Fitting a nanobody to a viral helix-turn-helix protein

This site asks a binder to cover greasy side chains on helices and neighbouring strands while accommodating the polar and charged groups among them. The target is a DNA-binding, helix-turn-helix domain protein from a viral metagenome, and the binder is a 122-residue nanobody. All structures and binding effects here were computed, not measured.

Target sequence: MQTVKYDTSETGWRTILKDYAADLLEKFILEWRLEGKTFEMNSGEAFRYESKQLEEQDRTISRASIIFALNDMVDMGLLAYRDKTGKGGHHRVYSLAMTPLQLEVYVVTNILQRVRDTWPDVYQKVVEVVQ

Starting nanobody: QVQLVESGGGSAQPGGSLRLSCAVSGSISDIITIGWFRQAPGKQRELVARIISGSGAENYADSVKGRFTISRDNGWNTVYLQSNSLKPEDSAVYYCNVLAFYEDLLIFEDYWGQGTQVTVSS

Computed backbone of the complex, before any changes:
């Protein structure tokens, strides 16, 4: 997993993602829980979804920003993609990289590992007390 | 004990091909991803190609897309990287990697091979 940026002013997925990226990830998680692991979106579908969410807040977003967010989440290991060929040419179709439970464990593990690597002695003592 | 052993590296001419293999042994729980990374001298290790086990999706670095093909056998005992149209900038140590999840312990384990050298002459 690539480096994540922790934002203590936020909760949920917004803790480590910009609001529009978190909205997209939460959409993938919701659909996975409702319809299973076959849910996929291309960047156009993601753009239309998130544009509607932001419009309710008098905000807009570019399609380029959506594509960047999707691919950043792929680089982070949160999403996977398949290349698809169609009338519109080659494009990516995105899905969750793993189950929602695994995503949560993955993120927590990487954060704790970063904390452990940064302050190994303090980390060791804190873990022993919390046990 | 989980072991990853790469083979198939070596020297190639520009435009040539090499087929890398990674033998995976040991008991591995849920494989999340299996793939190849590479590291050239003075550079950071970078993803080359991977397979997402759940969806079967294959992801490639832009620099190798269309030239390299990742594959695996049915049992996940061997993963391959077919490296065609090789360029001098493909010269690196190539590492096999498995990301596994152990649900009983709620942990991920990241397994790495020893690496195999690929050298493409200039």
């Amino acid at each position: 997993m690539q480096t994540v940026k922790y934002d203590t002013s936020e909760t949920g997925w917004r803790t480590i993602l910009k609001d529009y990226a978190a909205d997209l990830l939460e959409k993938f998680i919701l659909e996975w829980r409702l319809e299973g692991k076959t849910f996929e979106m291309n960047s156009g579908e993601a753009f239309r979804y998130e544009s509607k969410q932001l419009e309710e807040q008098d905000r807009t977003i570019s399609r380029a920003s959506i594509i960047f967010a999707l691919n950043d989440m792929v680089d982070m290991g949160l999403l996977a993609y398949r290349d698809k060929t169609g009338k519109g040419g080659h494009h990516r179709v995105y899905s969750l990289a793993m189950t929602p439970l695994q995503l949560e464990v993955y993120v927590v593990t990487n954060i704790l590992q970063r904390v452990r690597d940064t302050w190994p002695d303090v980390y060791q003592k804190v873990v022993e007390v919390v046990q | 004990q989980v072991q990853l052993v790469e083979s198939g590296g070596g020297s190639a001419q520009p435009g040539g091909s090499l087929r890398l293999s990674c033998a995976v042994s040991g008991s591995i729980s849920d494989i999340i991803t299996i793939g190849w990374f590479r590291q050239a001298p003075g550079k950071q290790r970078e993803l080359v190609a991977r397979i997402i086990s759940g969806s079967g999706a294959e992801n490639y670095a832009d620099s190798v897309k269309g030239r390299f093909t990742i594959s695996r056998d049915n049992g996940w005992n061997t993963v391959y990287l077919q490296s065609n149209s090789l360029k001098p900038e493909d010269s690196a140590v190539y590492y096999c990697n498995v990301l596994a999840f152990y649900e009983d312990l709620l942990i991920f384990e990241d397994y790495w091979g020893q690496g195999t050298q690929v050298t493409v002459s200039s």

Numbering runs sequentially along each chain and follows no antibody scheme. At the start, the binder's CDR3 placed Phe101, Leu106 and Phe108 against the target helix around Val105, while Ile32 in CDR1 rested on target Met98. In CDR2, Ile52 met target Ala80, and Asn59 lay against target Tyr81 and hydrogen-bonded to its backbone.

When I32P+L106Y was introduced, predicted binding stayed about the same. Binder Pro32 only grazed target Met98, while the larger Tyr106 kept target Val105 and reached Leu101. Other contacts appeared, including a hydrogen bond from binder Asp30 to target Gln102, so gains and losses may have cancelled. Neither swap was kept.

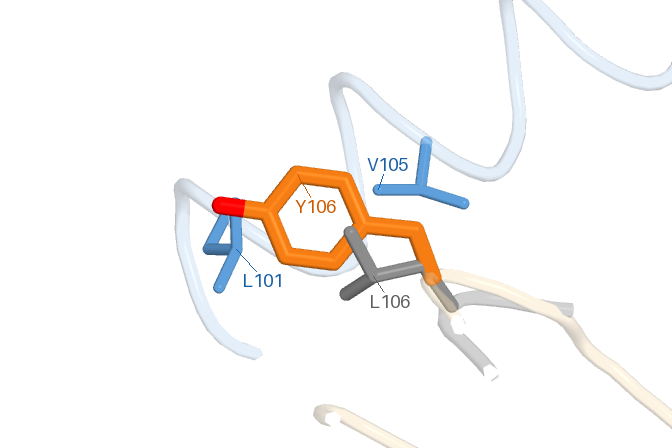
L106Y beside target Leu101 and Val105, with the old side chain gray, the new one orange and target residues blue. Here and below, any dashes link polar atoms that lie close in one sampled model; a bond that most other predictions lack is treated as absent in the text.

Making I32V+R50G sent predicted binding sharply down, with no reliable pose. Valine shortened the side chain that had met target Met98, and glycine removed a CDR2 arginine that had brushed target Val74 and Leu79. Those modest contacts do not readily explain so large a loss.

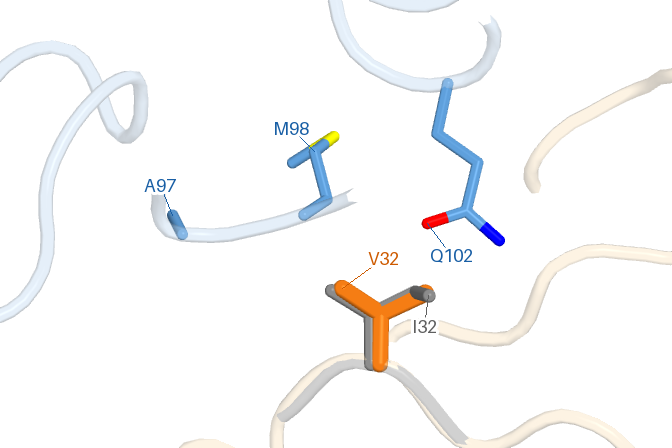
I32V laid onto the earlier design's pose, near target Ala97, Met98 and Gln102.

Per the model, D30N+I52V probably left affinity about unchanged. Binder residue 30 lost its faint touch on target Gln102 and the shorter Val52 eased off target Ala80, while binder Ala57 settled against target Tyr81. Both conservative swaps seemed tolerable, but the starting nanobody remained the best design so far.

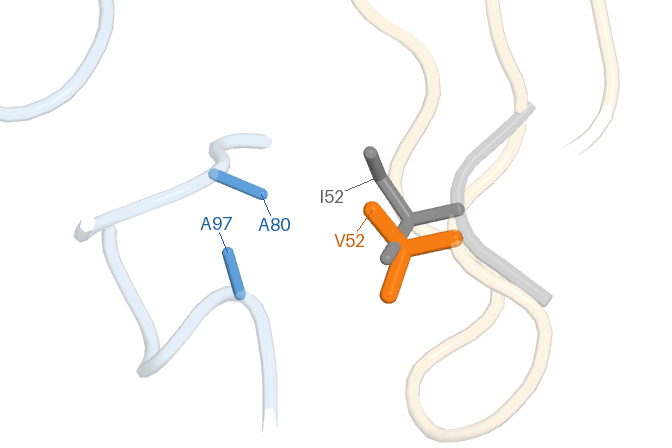
I52V beside target Ala80 and Ala97.

With I32V+F101L in the binder, predicted binding weakened greatly, and the complex could not be placed with confidence. Binder Phe101 had covered target Gln102 and Val105, and leucine lacks its broad, flat face. That may have mattered, though I32V had also appeared in an earlier steep loss.

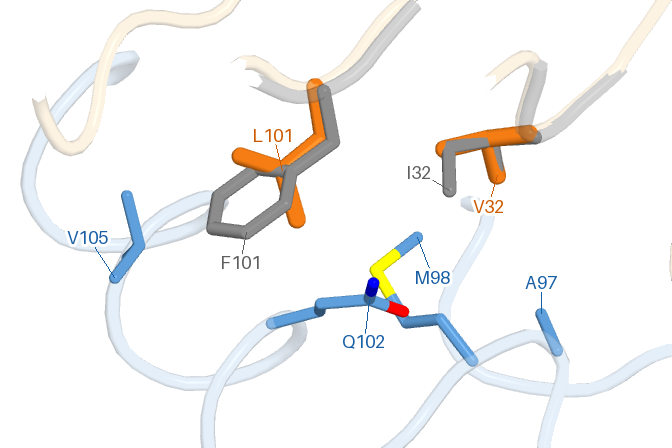
I32V+F101L laid onto the earlier design's pose, near target Ala97, Met98, Gln102 and Val105.

After F101L+F108Y, computed binding fell steeply and the pose became uncertain. Binder Phe108 had nestled among target Met98, Gln102, Val105 and Tyr106. Tyrosine adds a hydroxyl that can be costly to bury, but its effect could not be separated from the loss of the ring at binder position 101.

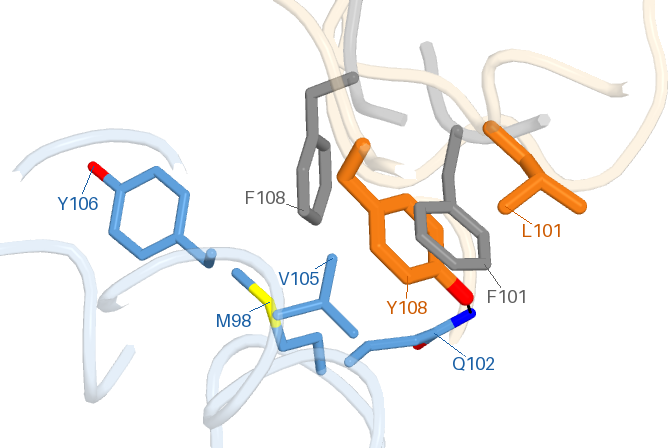
F101L+F108Y beside target Met98, Gln102, Val105 and Tyr106.

The model indicated that N59T+F108H probably lowered affinity. No dependable pose emerged. Threonine may be too short to reproduce the hydrogen bond from binder Asn59 to target Tyr81, and histidine offers the helical patch a smaller, more polar ring than phenylalanine.

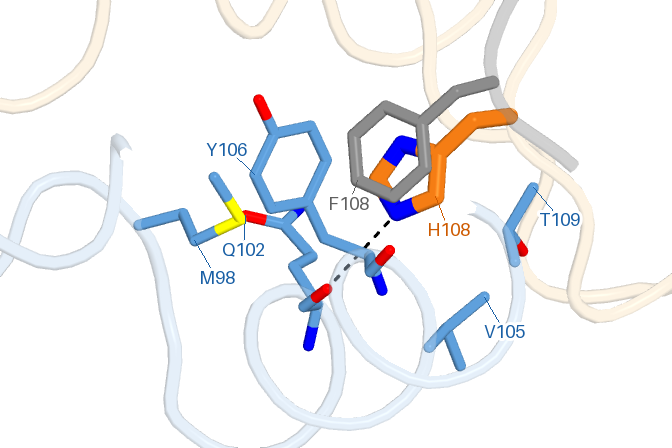
F108H among target Met98, Gln102, Val105, Tyr106 and Thr109.

When D30A+N59F was introduced, predicted binding weakened, leaving the binder's placement unclear. Binder Asp30 had only skimmed target Gln102, and losing its charge had been tolerated before. Suspicion therefore fell more on Phe59, whose side chain cannot hydrogen-bond to the target backbone.

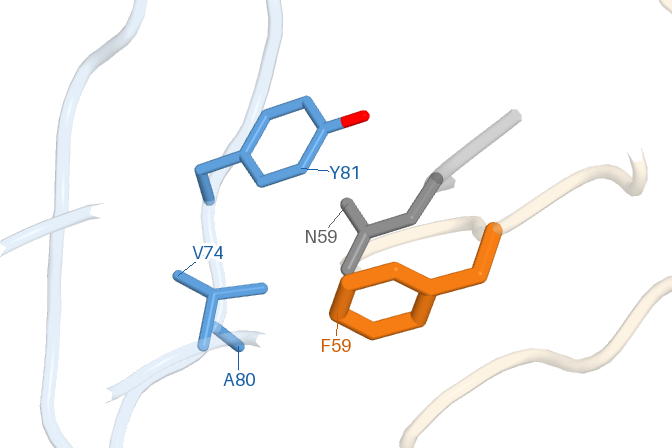
N59F near target Val74, Ala80 and Tyr81.

Making D30P+F108R drove modelled binding far down, without a trustworthy pose. Arginine would bring a charge into the largely hydrophobic patch that binder Phe108 had occupied, while proline could have distorted CDR1. Either might account for the loss.

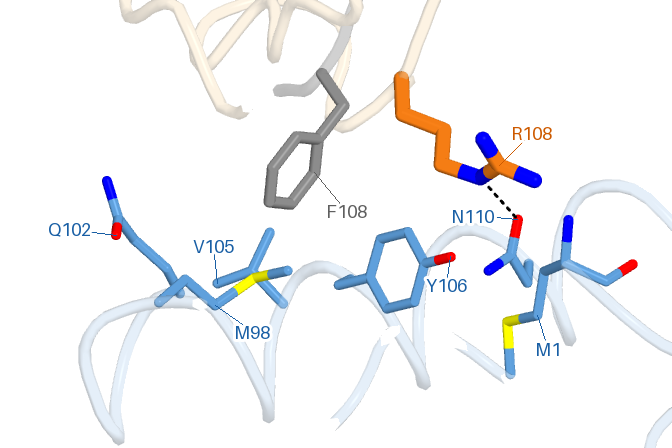
F108R with target residues including Met98, Gln102, Val105 and Tyr106.

According to the model, I52V+A57E probably reduced affinity, and the pose was unresolved. Since Val52 had been tolerated earlier, glutamate was the likelier cause. Binder Ala57 had lightly touched target Tyr81 and Arg82, and an acid there may have fitted poorly despite the nearby positive charge.

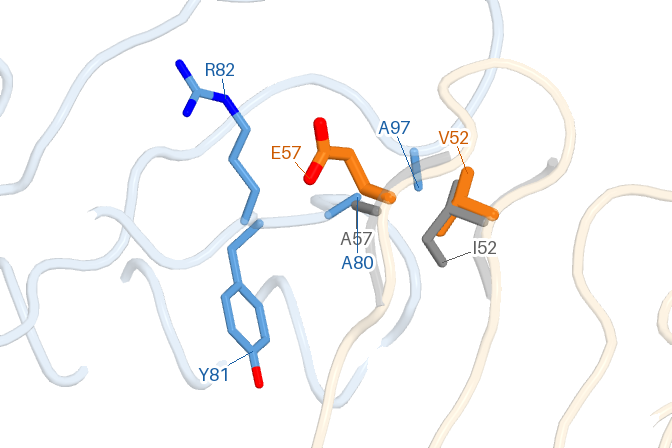
I52V+A57E beside target Ala80, Tyr81, Arg82 and Ala97.

With D30N+I52M introduced, predicted binding held roughly level. Binder Met52 leaned on target Ala80 as isoleucine had, while Asn30 again found no lasting partner. Position 52 appeared to accept hydrophobic side chains of several shapes, but neither swap was carried forward.

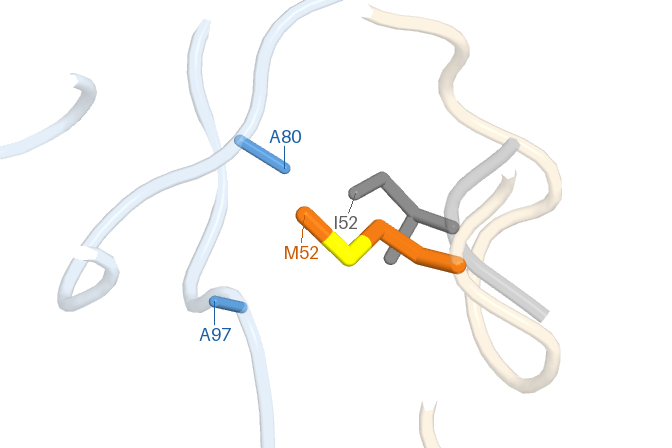
I52M beside target Ala80 and Ala97.

After A57V+F101R, computed binding dropped sharply, and no convincing pose remained. Arginine replaced the ring on target Gln102 and Val105 with a flexible, charged chain, plausibly a poor match for that surface. Valine also added branching near target Tyr81 and Arg82, so the cause may have been shared.

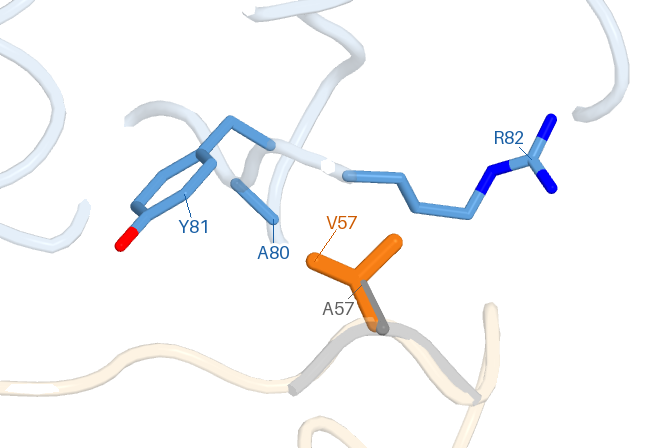
A57V laid onto the earlier design's pose, near target Ala80, Tyr81 and Arg82.

Per the model, R50L+E58L probably lowered affinity. Binder Arg50 had made only glancing contact with target Val74 and Leu79, as had binder Glu58 with target Tyr81. Both charged residues may have supported the nanobody's own structure, but with the new pose in doubt, the contacts gave no explanation.

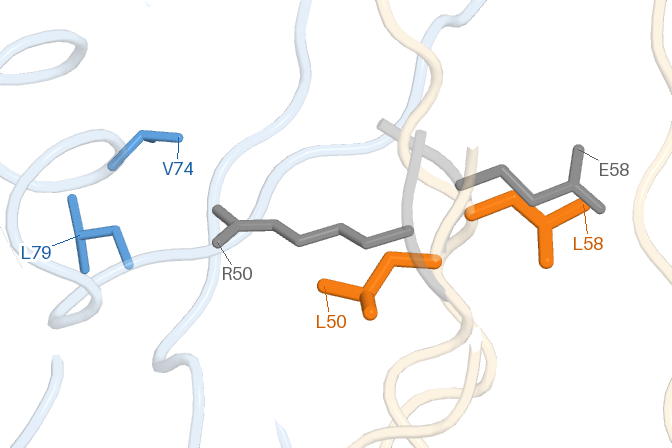
R50L+E58L with target Val74 and Leu79.

When D30E+S55L was introduced, predicted binding improved. Binder Glu30, one methylene longer than aspartate, turned a faint contact with target Gln102 into a hydrogen bond. Binder Leu55 lay against target Ser95, where serine had made no stable contact, and binder Ile52 gained target Ala97. Extra reach may have helped at either position, and this became the best design so far.

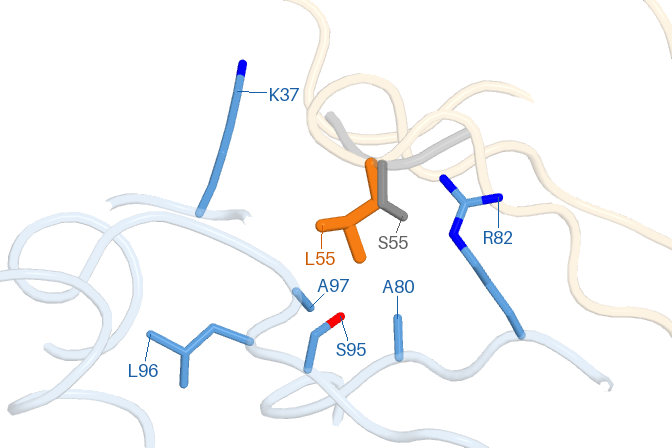
S55L with target residues including Ala80, Ser95, Leu96 and Ala97.

Adding I52V+G54R to that design sent predicted binding up. Binder Val52 held target Ala80 and Ala97 despite its smaller size. Arg54 just reached target Lys37 and Thr99, where glycine had made no consistent contact, while binder Ala57 lost its packing against target Arg82. These small changes did not clearly explain the gain, although valine's earlier showing made arginine the likelier contributor. Both swaps were kept.

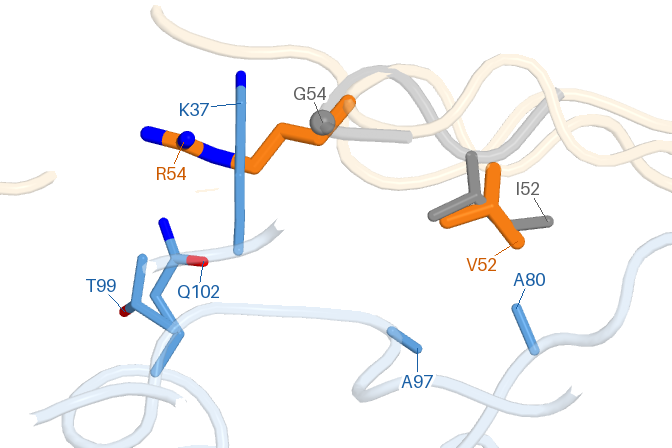
I52V+G54R near target Lys37, Ala80, Ala97, Thr99 and Gln102.

The model indicated that L55A+G56D probably boosted affinity. By then binder Leu55 only skimmed the surface around target Ser95, and alanine kept similarly light contacts. Binder Asp56, replacing a glycine with no steady partner, brushed the oppositely charged target Arg82. Binder Arg54 now lay along target Met98 and Thr99, suggesting that the pair had helped CDR2 settle. This became the best design so far.

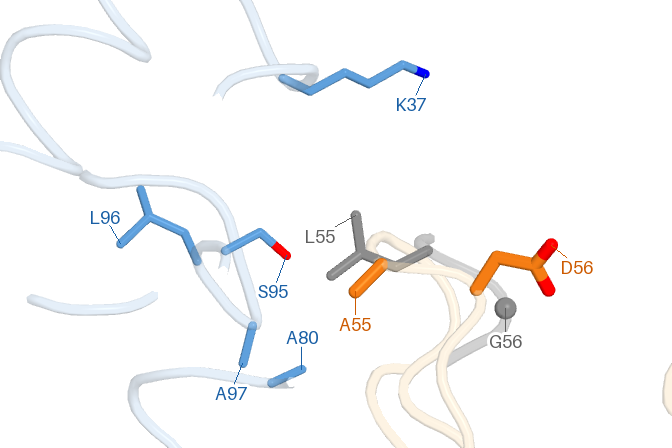
L55A+G56D near target Lys37, Ala80, Ser95, Leu96 and Ala97.

With R54Y+A57L introduced, predicted binding weakened greatly. Binder Tyr54 exchanged the arginine's contacts on target Met98 and Thr99 for Lys37 and Ala97, with a backbone hydrogen bond to Lys37. Binder Leu57 pressed on target Arg82. The new contacts apparently did not make up for leaving Met98 and Thr99, or for crowding the strand, and both swaps were dropped.

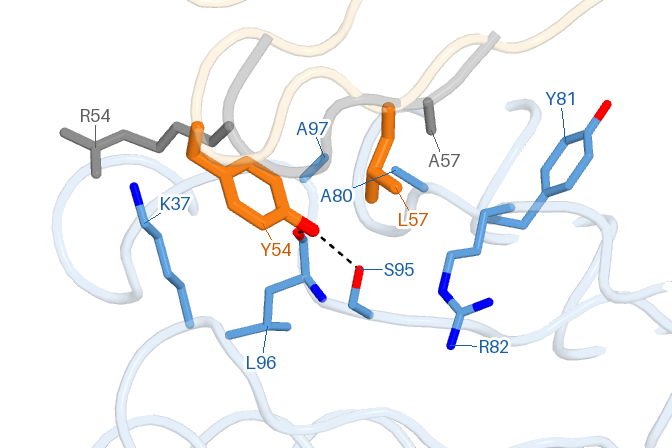
R54Y+A57L with target residues including Lys37, Tyr81, Arg82 and Ala97.

Making V52P+F108I took computed binding far below the best design so far. Binder Ile108 retained target Val105 and Tyr106 but lost Met98 and Gln102, suggesting that a hydrophobic side chain needs the ring's span to cover this patch. Binder Pro52 loosened from target Ala80 and Ala97, and binder Arg54 came off Met98. New packing by binder Ile32, Ala57 and Asn59 did not compensate.

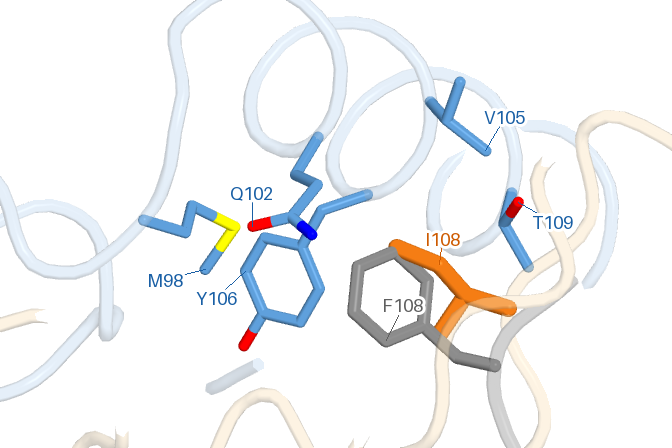
F108I among target Met98, Gln102, Val105, Tyr106 and Thr109.

The best design overall carried D30E+I52V+G54R+S55A+G56D relative to the start. It was predicted to bind far better than the starting nanobody, with moderate confidence in the interface.

Final nanobody: QVQLVESGGGSAQPGGSLRLSCAVSGSISEIITIGWFRQAPGKQRELVARIVSRADAENYADSVKGRFTISRDNGWNTVYLQSNSLKPEDSAVYYCNVLAFYEDLLIFEDYWGQGTQVTVSS

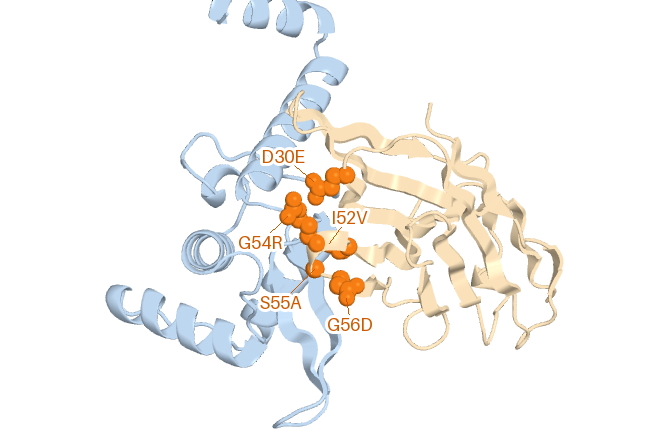
The final complex, with the target pale blue, the binder pale orange and side chains that differ from the start as orange spheres.

Because the swaps came in pairs, preferences at single positions remain inferences. The predictions favored phenylalanine at binder positions 101 and 108, together covering target Met98, Gln102, Val105 and Tyr106, with binder Leu99 also against Tyr106. At target Tyr81 they favored binder Asn59 for its hydrogen bond, alongside a backbone hydrogen bond involving binder Tyr60. Around this core, they preferred a binder glutamate at 30 to reach target Gln102, an aliphatic residue at 52 over target Ala80 and Ala97, and arginine at 54 along target Met98 and Thr99, followed in the binder by Ala55 and Asp56. Binder Lys65 remained near the like-charged target Arg92, a pairing left untested. The predictions argued against replacing binder Phe101, Phe108, Asn59 or Arg50, or enlarging Ala57, since every design that did so fared worse.